Side-chain changes in a nanobody against a polyketide cyclase/dehydrase

The target, a polyketide cyclase/dehydrase from Oscillospiraceae: MKRERISQMAAVLHAPVEQVWNVVTDNTDWSWRSDLCAIKEKPDGVTFIEYPKKGSETVFRIVKKDPYRLYAFHMEHAMFTGEWTGEFSKAPSGGTCIVFTERLRIRNPVIWLLSFALMDLHGMQERYFHDLRVKLGEKSDEEA

The starting nanobody: EVQLVESGGGLVQAGGSLRLSCVASGIISNSDPMAWYRQPPGNERDWVATIFDDKTYYADSVKGRFTVSRDNAKNTLYLQMNSLEPEDTATYYCWDYSRMIWGQGTLVTVSS

The two are predicted to dock like this:
Amino acid sequence: MKRERISQMAAVLHAPVEQVWNVVTDNTDWSWRSDLCAIKEKPDGVTFIEYPKKGSETVFRIVKKDPYRLYAFHMEHAMFTGEWTGEFSKAPSGGTCIVFTERLRIRNPVIWLLSFALMDLHGMQERYFHDLRVKLGEKSDEEA
Amino acid sequence: EVQLVESGGGLVQAGGSLRLSCVASGIISNSDPMAWYRQPPGNERDWVATIFDDKTYYADSVKGRFTVSRDNAKNTLYLQMNSLEPEDTATYYCWDYSRMIWGQGTLVTVSS
């Protein structure tokens, strides 16, 4: 049975692709994330755990890390499994285009139905992009 | 479709060495994290070693004795196992994180 939620969001940033990539992929400097208490890296070099301020932790396993182009991981959570994909490219303006895609598979049919009311995936991505822009020293539309 | 085929397992005396190979039928690169896992008889698969982004990572139980490496030109992942102990007895599996596929496994038996 397929119980999926898909959320994709794109943005254009002024920072060069190497800088955007380094910020997104550095699990040791996570304090710019307003939704997290911590990130803990596991000894296997590919697994990390995000501990959110609200809710339970998510376990991430890196499945692809192609510098400055593609970052992808598998996600495990008490309520869902899923995949995250980040595509990076040079914008025509000289900055960076990013396209982040999150595909969640909700474990329980009742939770799946409730997730449309209780899990604002688009809003979570907007918060991430806002935090990223702040980290890069770029103005958000809401704070300009 | 990519397949992974492990080889090099066998019976070895404690203190001995073996080198395992895992040949992929498709291209692998440094952006593709790959790992060795092992499954002792009657137990779950345990992580052994990872190679990713020109770095290697090892479980505490094998550090200093096992070395993971790969030759991307040959699409091959290696595990050099030295100073083998009876507790290393297991079926060893190659794991490709990018494709989420396992090999069929190769049995290593370490006798005392």
């Amino acid at each position: 049975m397929k119980r999926e939620r898909i959320s994709q969001m794109a943005a254009v940033l002024h920072a060069p692709v190497e800088q955007v990539w380094n910020v997104v992929t550095d699990n040791t400097d996570w304090s710019w994330r307003s939704d997290l208490c911590a990130i803990k890296e596991k000894p296997d070099g590919v697994t990390f755990i995000e501990y959110p301020k609200k809710g339970s932790e998510t376990v991430f396993r890196i499945v692809k890390k192609d510098p400055y182009r593609l970052y992808a991981f598998h996600m495990e959570h008490a309520m869902f499994t899923g995949e995250w994909t980040g595509e990076f490219s040079k914008a025509p303006s000289g900055g960076t285009c990013i396209v982040f895609t999150e595909r969640l598979r909700i474990r329980n049919p009742v939770i799946w139905l409730l997730s449309f009311a209780l899990m604002d995936l688009h809003g979570m991505q907007e918060r991430y992009f806002h935090d990223l822009r702040v980290k890069l020293g770029e103005k958000s539309d809401e704070e300009a | 479709e990519v397949q992974l085929v492990e080889s090099g397992g066998g019976l070895v005396q404690a203190g001995g060495s073996l080198r395992l190979s895992c040949v992929a039928s498709g291209i692998i690169s440094n952006s593709d994290p790959m790992a060795w896992y092992r499954q002792p008889p009657g137990n779950e698969r345990d992580w052994v070693a990872t190679i990713f982004d020109d770095k290697t990572y090892y479980a505490d139980s094998v550090k200093g004795r096992f070395t993971v490496s790969r030759d991307n030109a040959k699409n091959t992942l290696y595990l050099q196992m030295n100073s083998l102990e009876p507790e290393d007895t297991a079926t060893y599996y190659c794991w490709d994180y990018s494709r989420m596929i396992w090999g069929q496994g190769t049995l290593v038996t370490v006798s005392s």

The site comprised a target strand, Arg61 through Asp66, and a loop, Pro43 through Val46. Numbering runs sequentially along each chain and follows no antibody scheme. All structures and binding effects here are model predictions, and experiments might show otherwise.

Initially, the nanobody's CDR1 lay along the strand, CDR2 and CDR3 each reached both strand and loop, and framework Trp47 rested against target Pro43 and Asp44. Each design was compared with the best so far, the baseline.

The first design combined Phe52→Leu in CDR2 with Ser98→Thr in CDR3, and predicted affinity improved. Leucine kept phenylalanine's contacts with target Ile62 and Lys65 but let go of Val46. Threonine retained serine's hydrogen bond to the target Val63 backbone, and binder Ser31 gained contact with Lys64. Either change could have been responsible, and both entered the baseline.

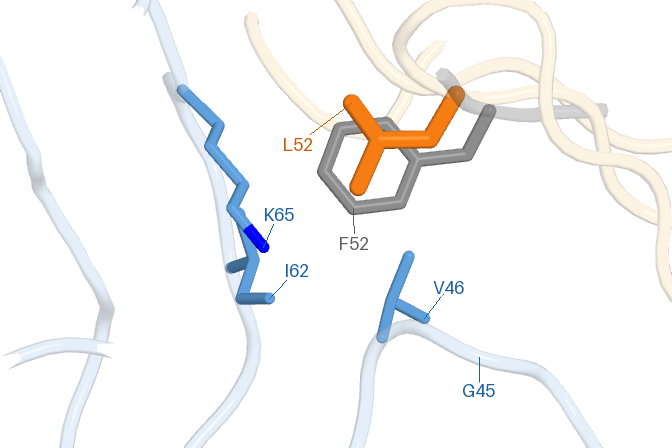
Phe52→Leu near target Val46, Ile62 and Lys65, with the old side chain gray, the new one orange and target residues blue. Dashes in these pictures mark polar contacts in a single prediction; only those that persist from model to model count as bonds in the text.

Against that baseline, Ser31→Pro in CDR1 likely lost heavily on binding, and no reliable complex emerged. Serine had touched target Lys64 and Asp66 and formed a backbone-to-backbone hydrogen bond with Lys65. Proline lacks an amide hydrogen and restricts the backbone, so it may have disrupted that pairing.

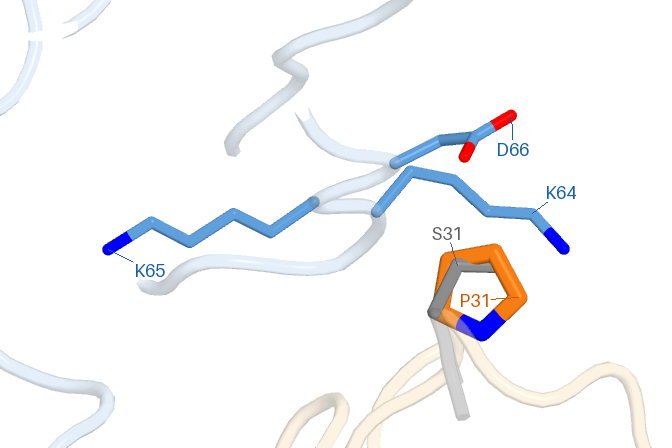
Ser31→Pro beside target Lys64, Lys65 and Asp66.

The consequence of Pro33→Ala in CDR1 with Thr98→Ser was greatly weakened predicted binding, without a trustworthy pose. Proline had nestled against target Val46, Ile62 and Val63, a hydrophobic patch that alanine would cover less fully. Ser98 had bonded to Val63 in the starting design, which made Pro33→Ala a tempting but unproven culprit.

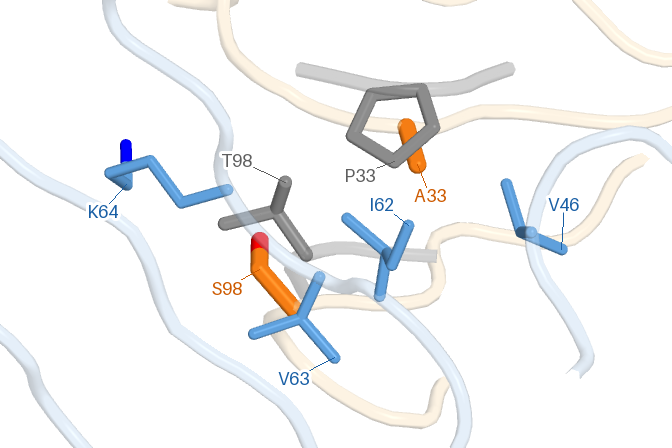
Pro33→Ala and Thr98→Ser with target Val46, Ile62, Val63 and Lys64.

For Ser31→Thr with Thr98→Ser, predicted affinity declined sharply and the placement became uncertain. One change added a methyl group beside the pairing with target Lys65, and the other removed one beside Val63. Both kept their hydroxyls, and the earlier contacts did not explain so large a drop.

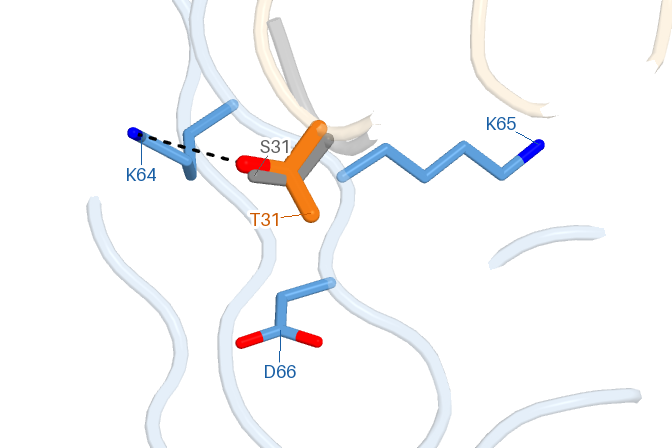
Ser31→Thr near target Lys64, Lys65 and Asp66.

Ser31→Met with Tyr57→Lys in CDR2 likely bound far worse than the baseline, giving no dependable complex. Tyrosine had lain against target Asp44 and Gly45. Lysine might have complemented the aspartate but offered no flat ring to cover the loop, while methionine added bulk beside the strand. Either could have hurt.

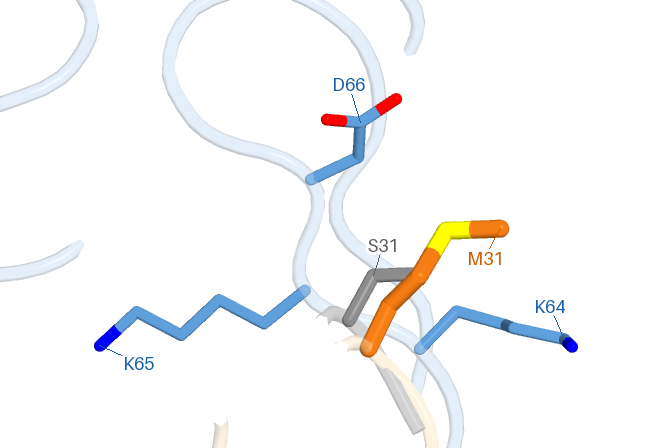
Ser31→Met alongside target Lys64, Lys65 and Asp66.

Asp32→Asn in CDR1 strengthened predicted binding and was carried forward. Aspartate had formed a salt bridge with target Lys64, whereas asparagine made no lasting contact, so this residue's contacts did not explain the gain. In the new baseline, Lys64 hydrogen-bonded to binder Ser31 and touched Thr98, which may have compensated.

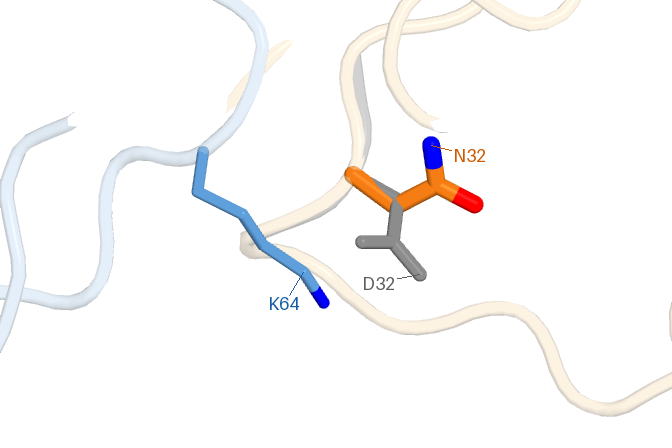
Asp32→Asn and target Lys64.

For Trp95→Gly in CDR3, computed affinity fell steeply, with no credible pose. The tryptophan had made no consistent contact with the target. Removing so large a ring may have undermined the support for CDR3, including nearby binder Tyr97 and Thr98.

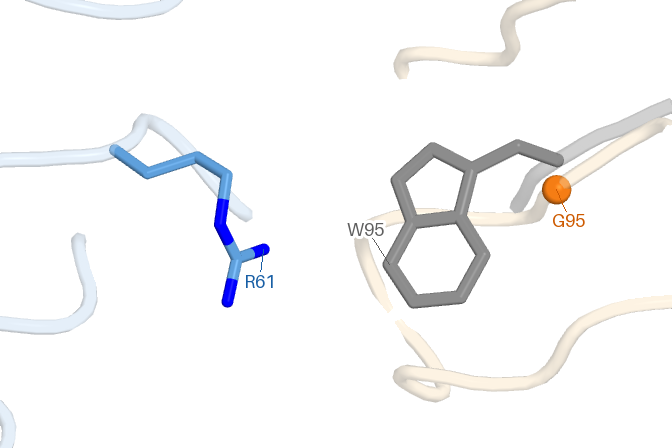
Trp95→Gly shown with target Arg61.

Thr98→Gly with Met100→Asp, both in CDR3, likely lost to the baseline by a wide margin and could not be placed reliably. Glycine removed the side chain that had bonded to target Val63 and leaned on Lys64. Met100 had no persistent target contact, although a new charge there could also have disturbed the loop.

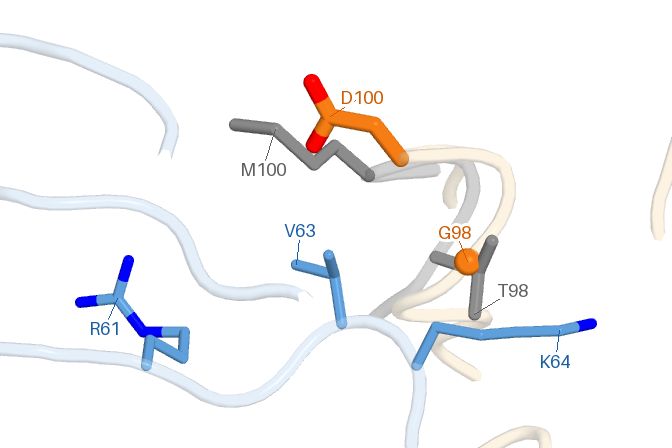
Thr98→Gly and Met100→Asp near target Arg61, Val63 and Lys64.

Pairing Ser29→Gly in CDR1 with Tyr97→Lys in CDR3 left predicted binding much weaker and the pose unresolved. Serine had only grazed target Lys64, while tyrosine had rested on Val46. A positive charge near that hydrophobic residue and target Arg61 seemed the likelier problem, though glycine could have loosened CDR1.

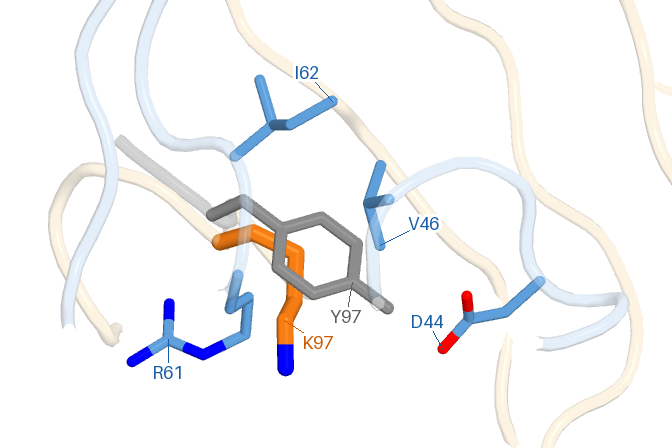
Tyr97→Lys laid onto the earlier design's pose, with target Asp44, Val46, Arg61 and Ile62.

For Ser31→Arg with Thr50→Ser in CDR2, predicted affinity declined. Arginine gained a salt bridge with target Asp66, but the hydrogen bond to Lys64 and the backbone pairing with Lys65 both disappeared. Ser50 preserved threonine's hydrogen bond to the target Asp44 backbone. The new charge pair probably failed to repay the lost bonds, although Thr50's missing methyl may also have mattered.

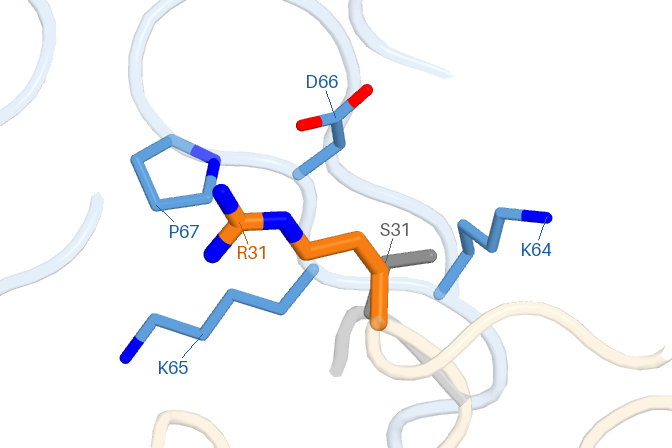
Ser31→Arg beside target Lys64, Lys65, Asp66 and Pro67.

Compared with the baseline, Pro33→Leu with Thr50→Phe likely bound far more weakly, and no convincing complex formed. Phenylalanine could not supply threonine's hydroxyl bond to target Asp44. Leucine remained hydrophobic but may have fitted the Val46, Ile62 and Val63 patch less neatly than proline's compact ring.

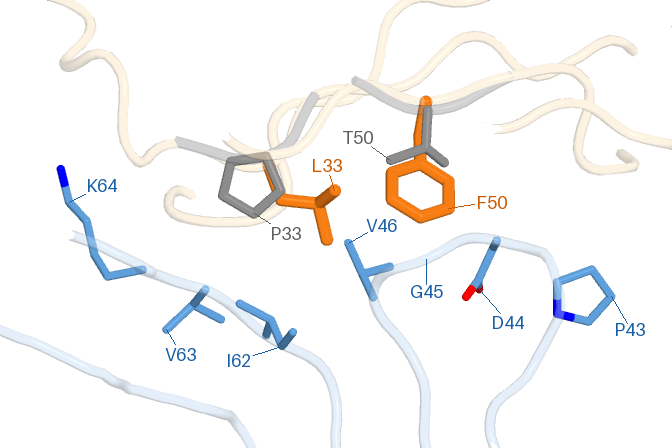
Pro33→Leu and Thr50→Phe laid onto the earlier design's pose, with target Asp44, Val46, Ile62 and Val63.

Ser31→Ala with Asp53→Gly in CDR2 resulted in stronger predicted binding, and both joined the baseline. Alanine gave up the hydrogen bond to target Lys64 but kept the Lys65 backbone pairing and the Asp66 contact, suggesting the hydroxyl was dispensable. Asp53 had merely brushed target Pro67, and glycine had no regular contact. Removing a negative charge in the vicinity of target Asp66 might have helped, but neither change was tested alone.

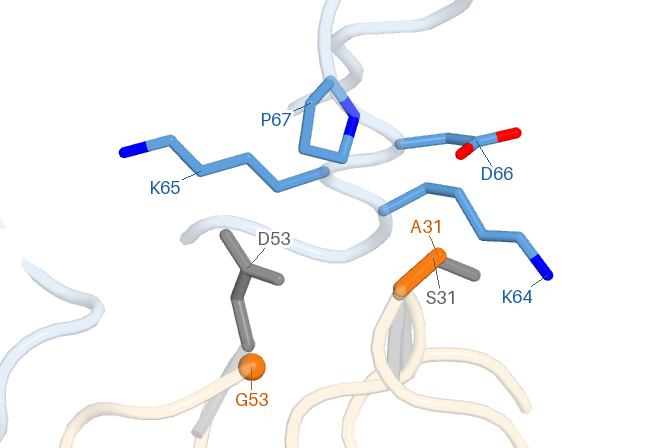
Ser31→Ala and Asp53→Gly with target Lys64, Lys65, Asp66 and Pro67.

For Pro33→Arg with Tyr97→Arg, predicted affinity dropped severely, leaving no dependable pose. Proline had covered the hydrophobic patch, and tyrosine now touched both target Val46 and Arg61. Long, positive side chains plausibly suited neither that patch nor the neighboring Arg61 and Lys64.

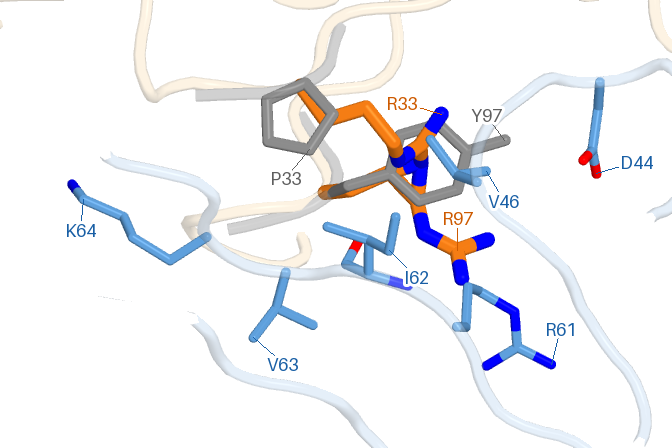
Tyr97→Arg and Pro33→Arg laid onto the earlier design's pose, with target Val46, Arg61, Ile62 and Lys64.

Against the baseline, Ala31→Thr likely lost on binding. Threonine kept the backbone bond with target Lys65 and the Asp66 contact, and also pressed against Lys65. No contact at this position was lost, so the cause was unclear, though a branched side chain may have strained the pairing.

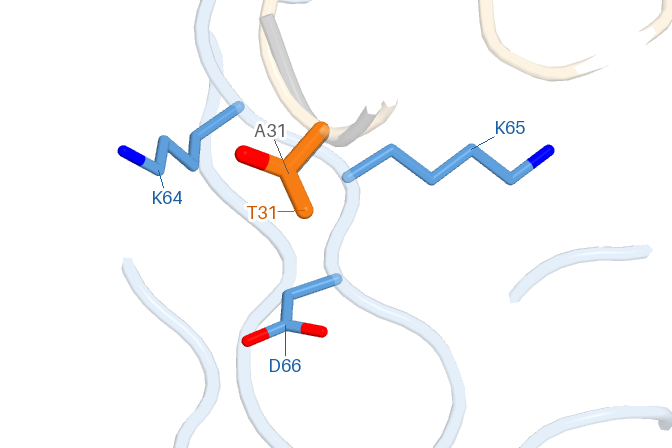
Ala31→Thr next to target Lys64, Lys65 and Asp66.

The effect of Leu52→Phe was greatly weakened predicted binding. Phenylalanine kept the contacts with target Ile62 and Lys65 and regained Val46, but binder Pro33 lost its contact with Ile62. The larger ring may have crowded the proline aside. This isolated reversal suggested that leucine had contributed to the first design's gain.

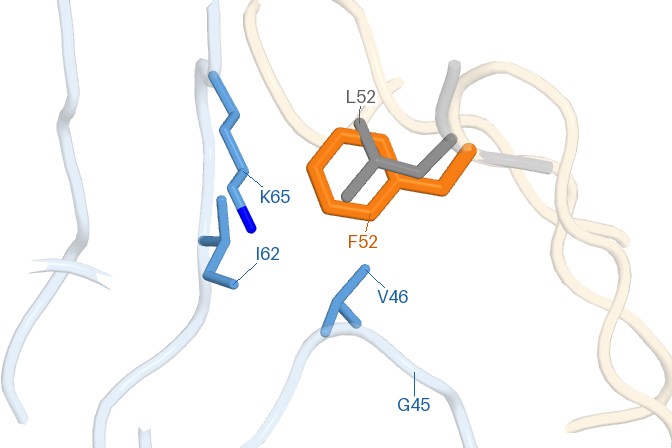
Leu52→Phe among target Val46, Ile62 and Lys65.

The best design overall carried Ser31→Ala, Asp32→Asn, Phe52→Leu, Asp53→Gly and Ser98→Thr. It was predicted to bind far better than the starting nanobody, with a confidently modelled interface.

Its sequence: EVQLVESGGGLVQAGGSLRLSCVASGIISNANPMAWYRQPPGNERDWVATILGDKTYYADSVKGRFTVSRDNAKNTLYLQMNSLEPEDTATYYCWDYTRMIWGQGTLVTVSS

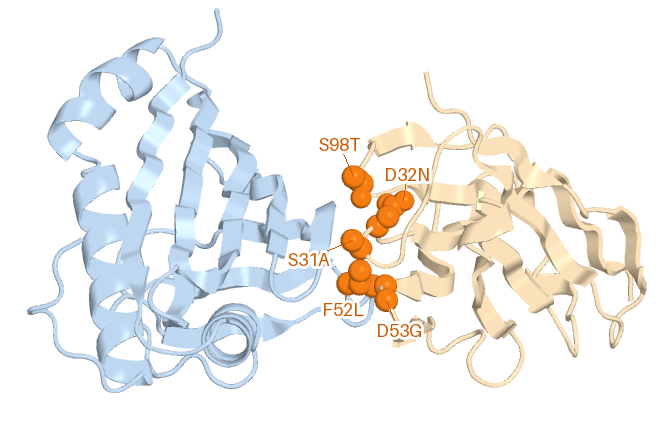
The final complex, with the target pale blue, the binder pale orange and side chains that differ from the start as orange spheres.

For this target, the predictions favor a compact hydrophobic center, with binder Pro33 on target Val46, Ile62 and Val63, and Leu52 on Ile62 and Lys65. They favor a small residue such as alanine at binder position 31, pairing its backbone with target Lys65, and small hydroxyl side chains at 50 and 98 to bond with the Asp44 and Val63 backbones. Aromatic residues completed the modelled interface: Trp47 and Tyr57 on the target loop, and Tyr97 on Val46 and Arg61. Support for keeping residues 33, 50, 57 and 97 came only from paired changes, and Trp47 was never varied.

The predictions argue against proline or bulk at binder position 31, phenylalanine at 52, stripping away Trp95 and, more tentatively, positive charges at 33 or 97. They also give little reason to chase salt bridges here, since neutral Asn32 was preferred to Asp32, and the design bridging Arg31 to target Asp66 fell behind its baseline.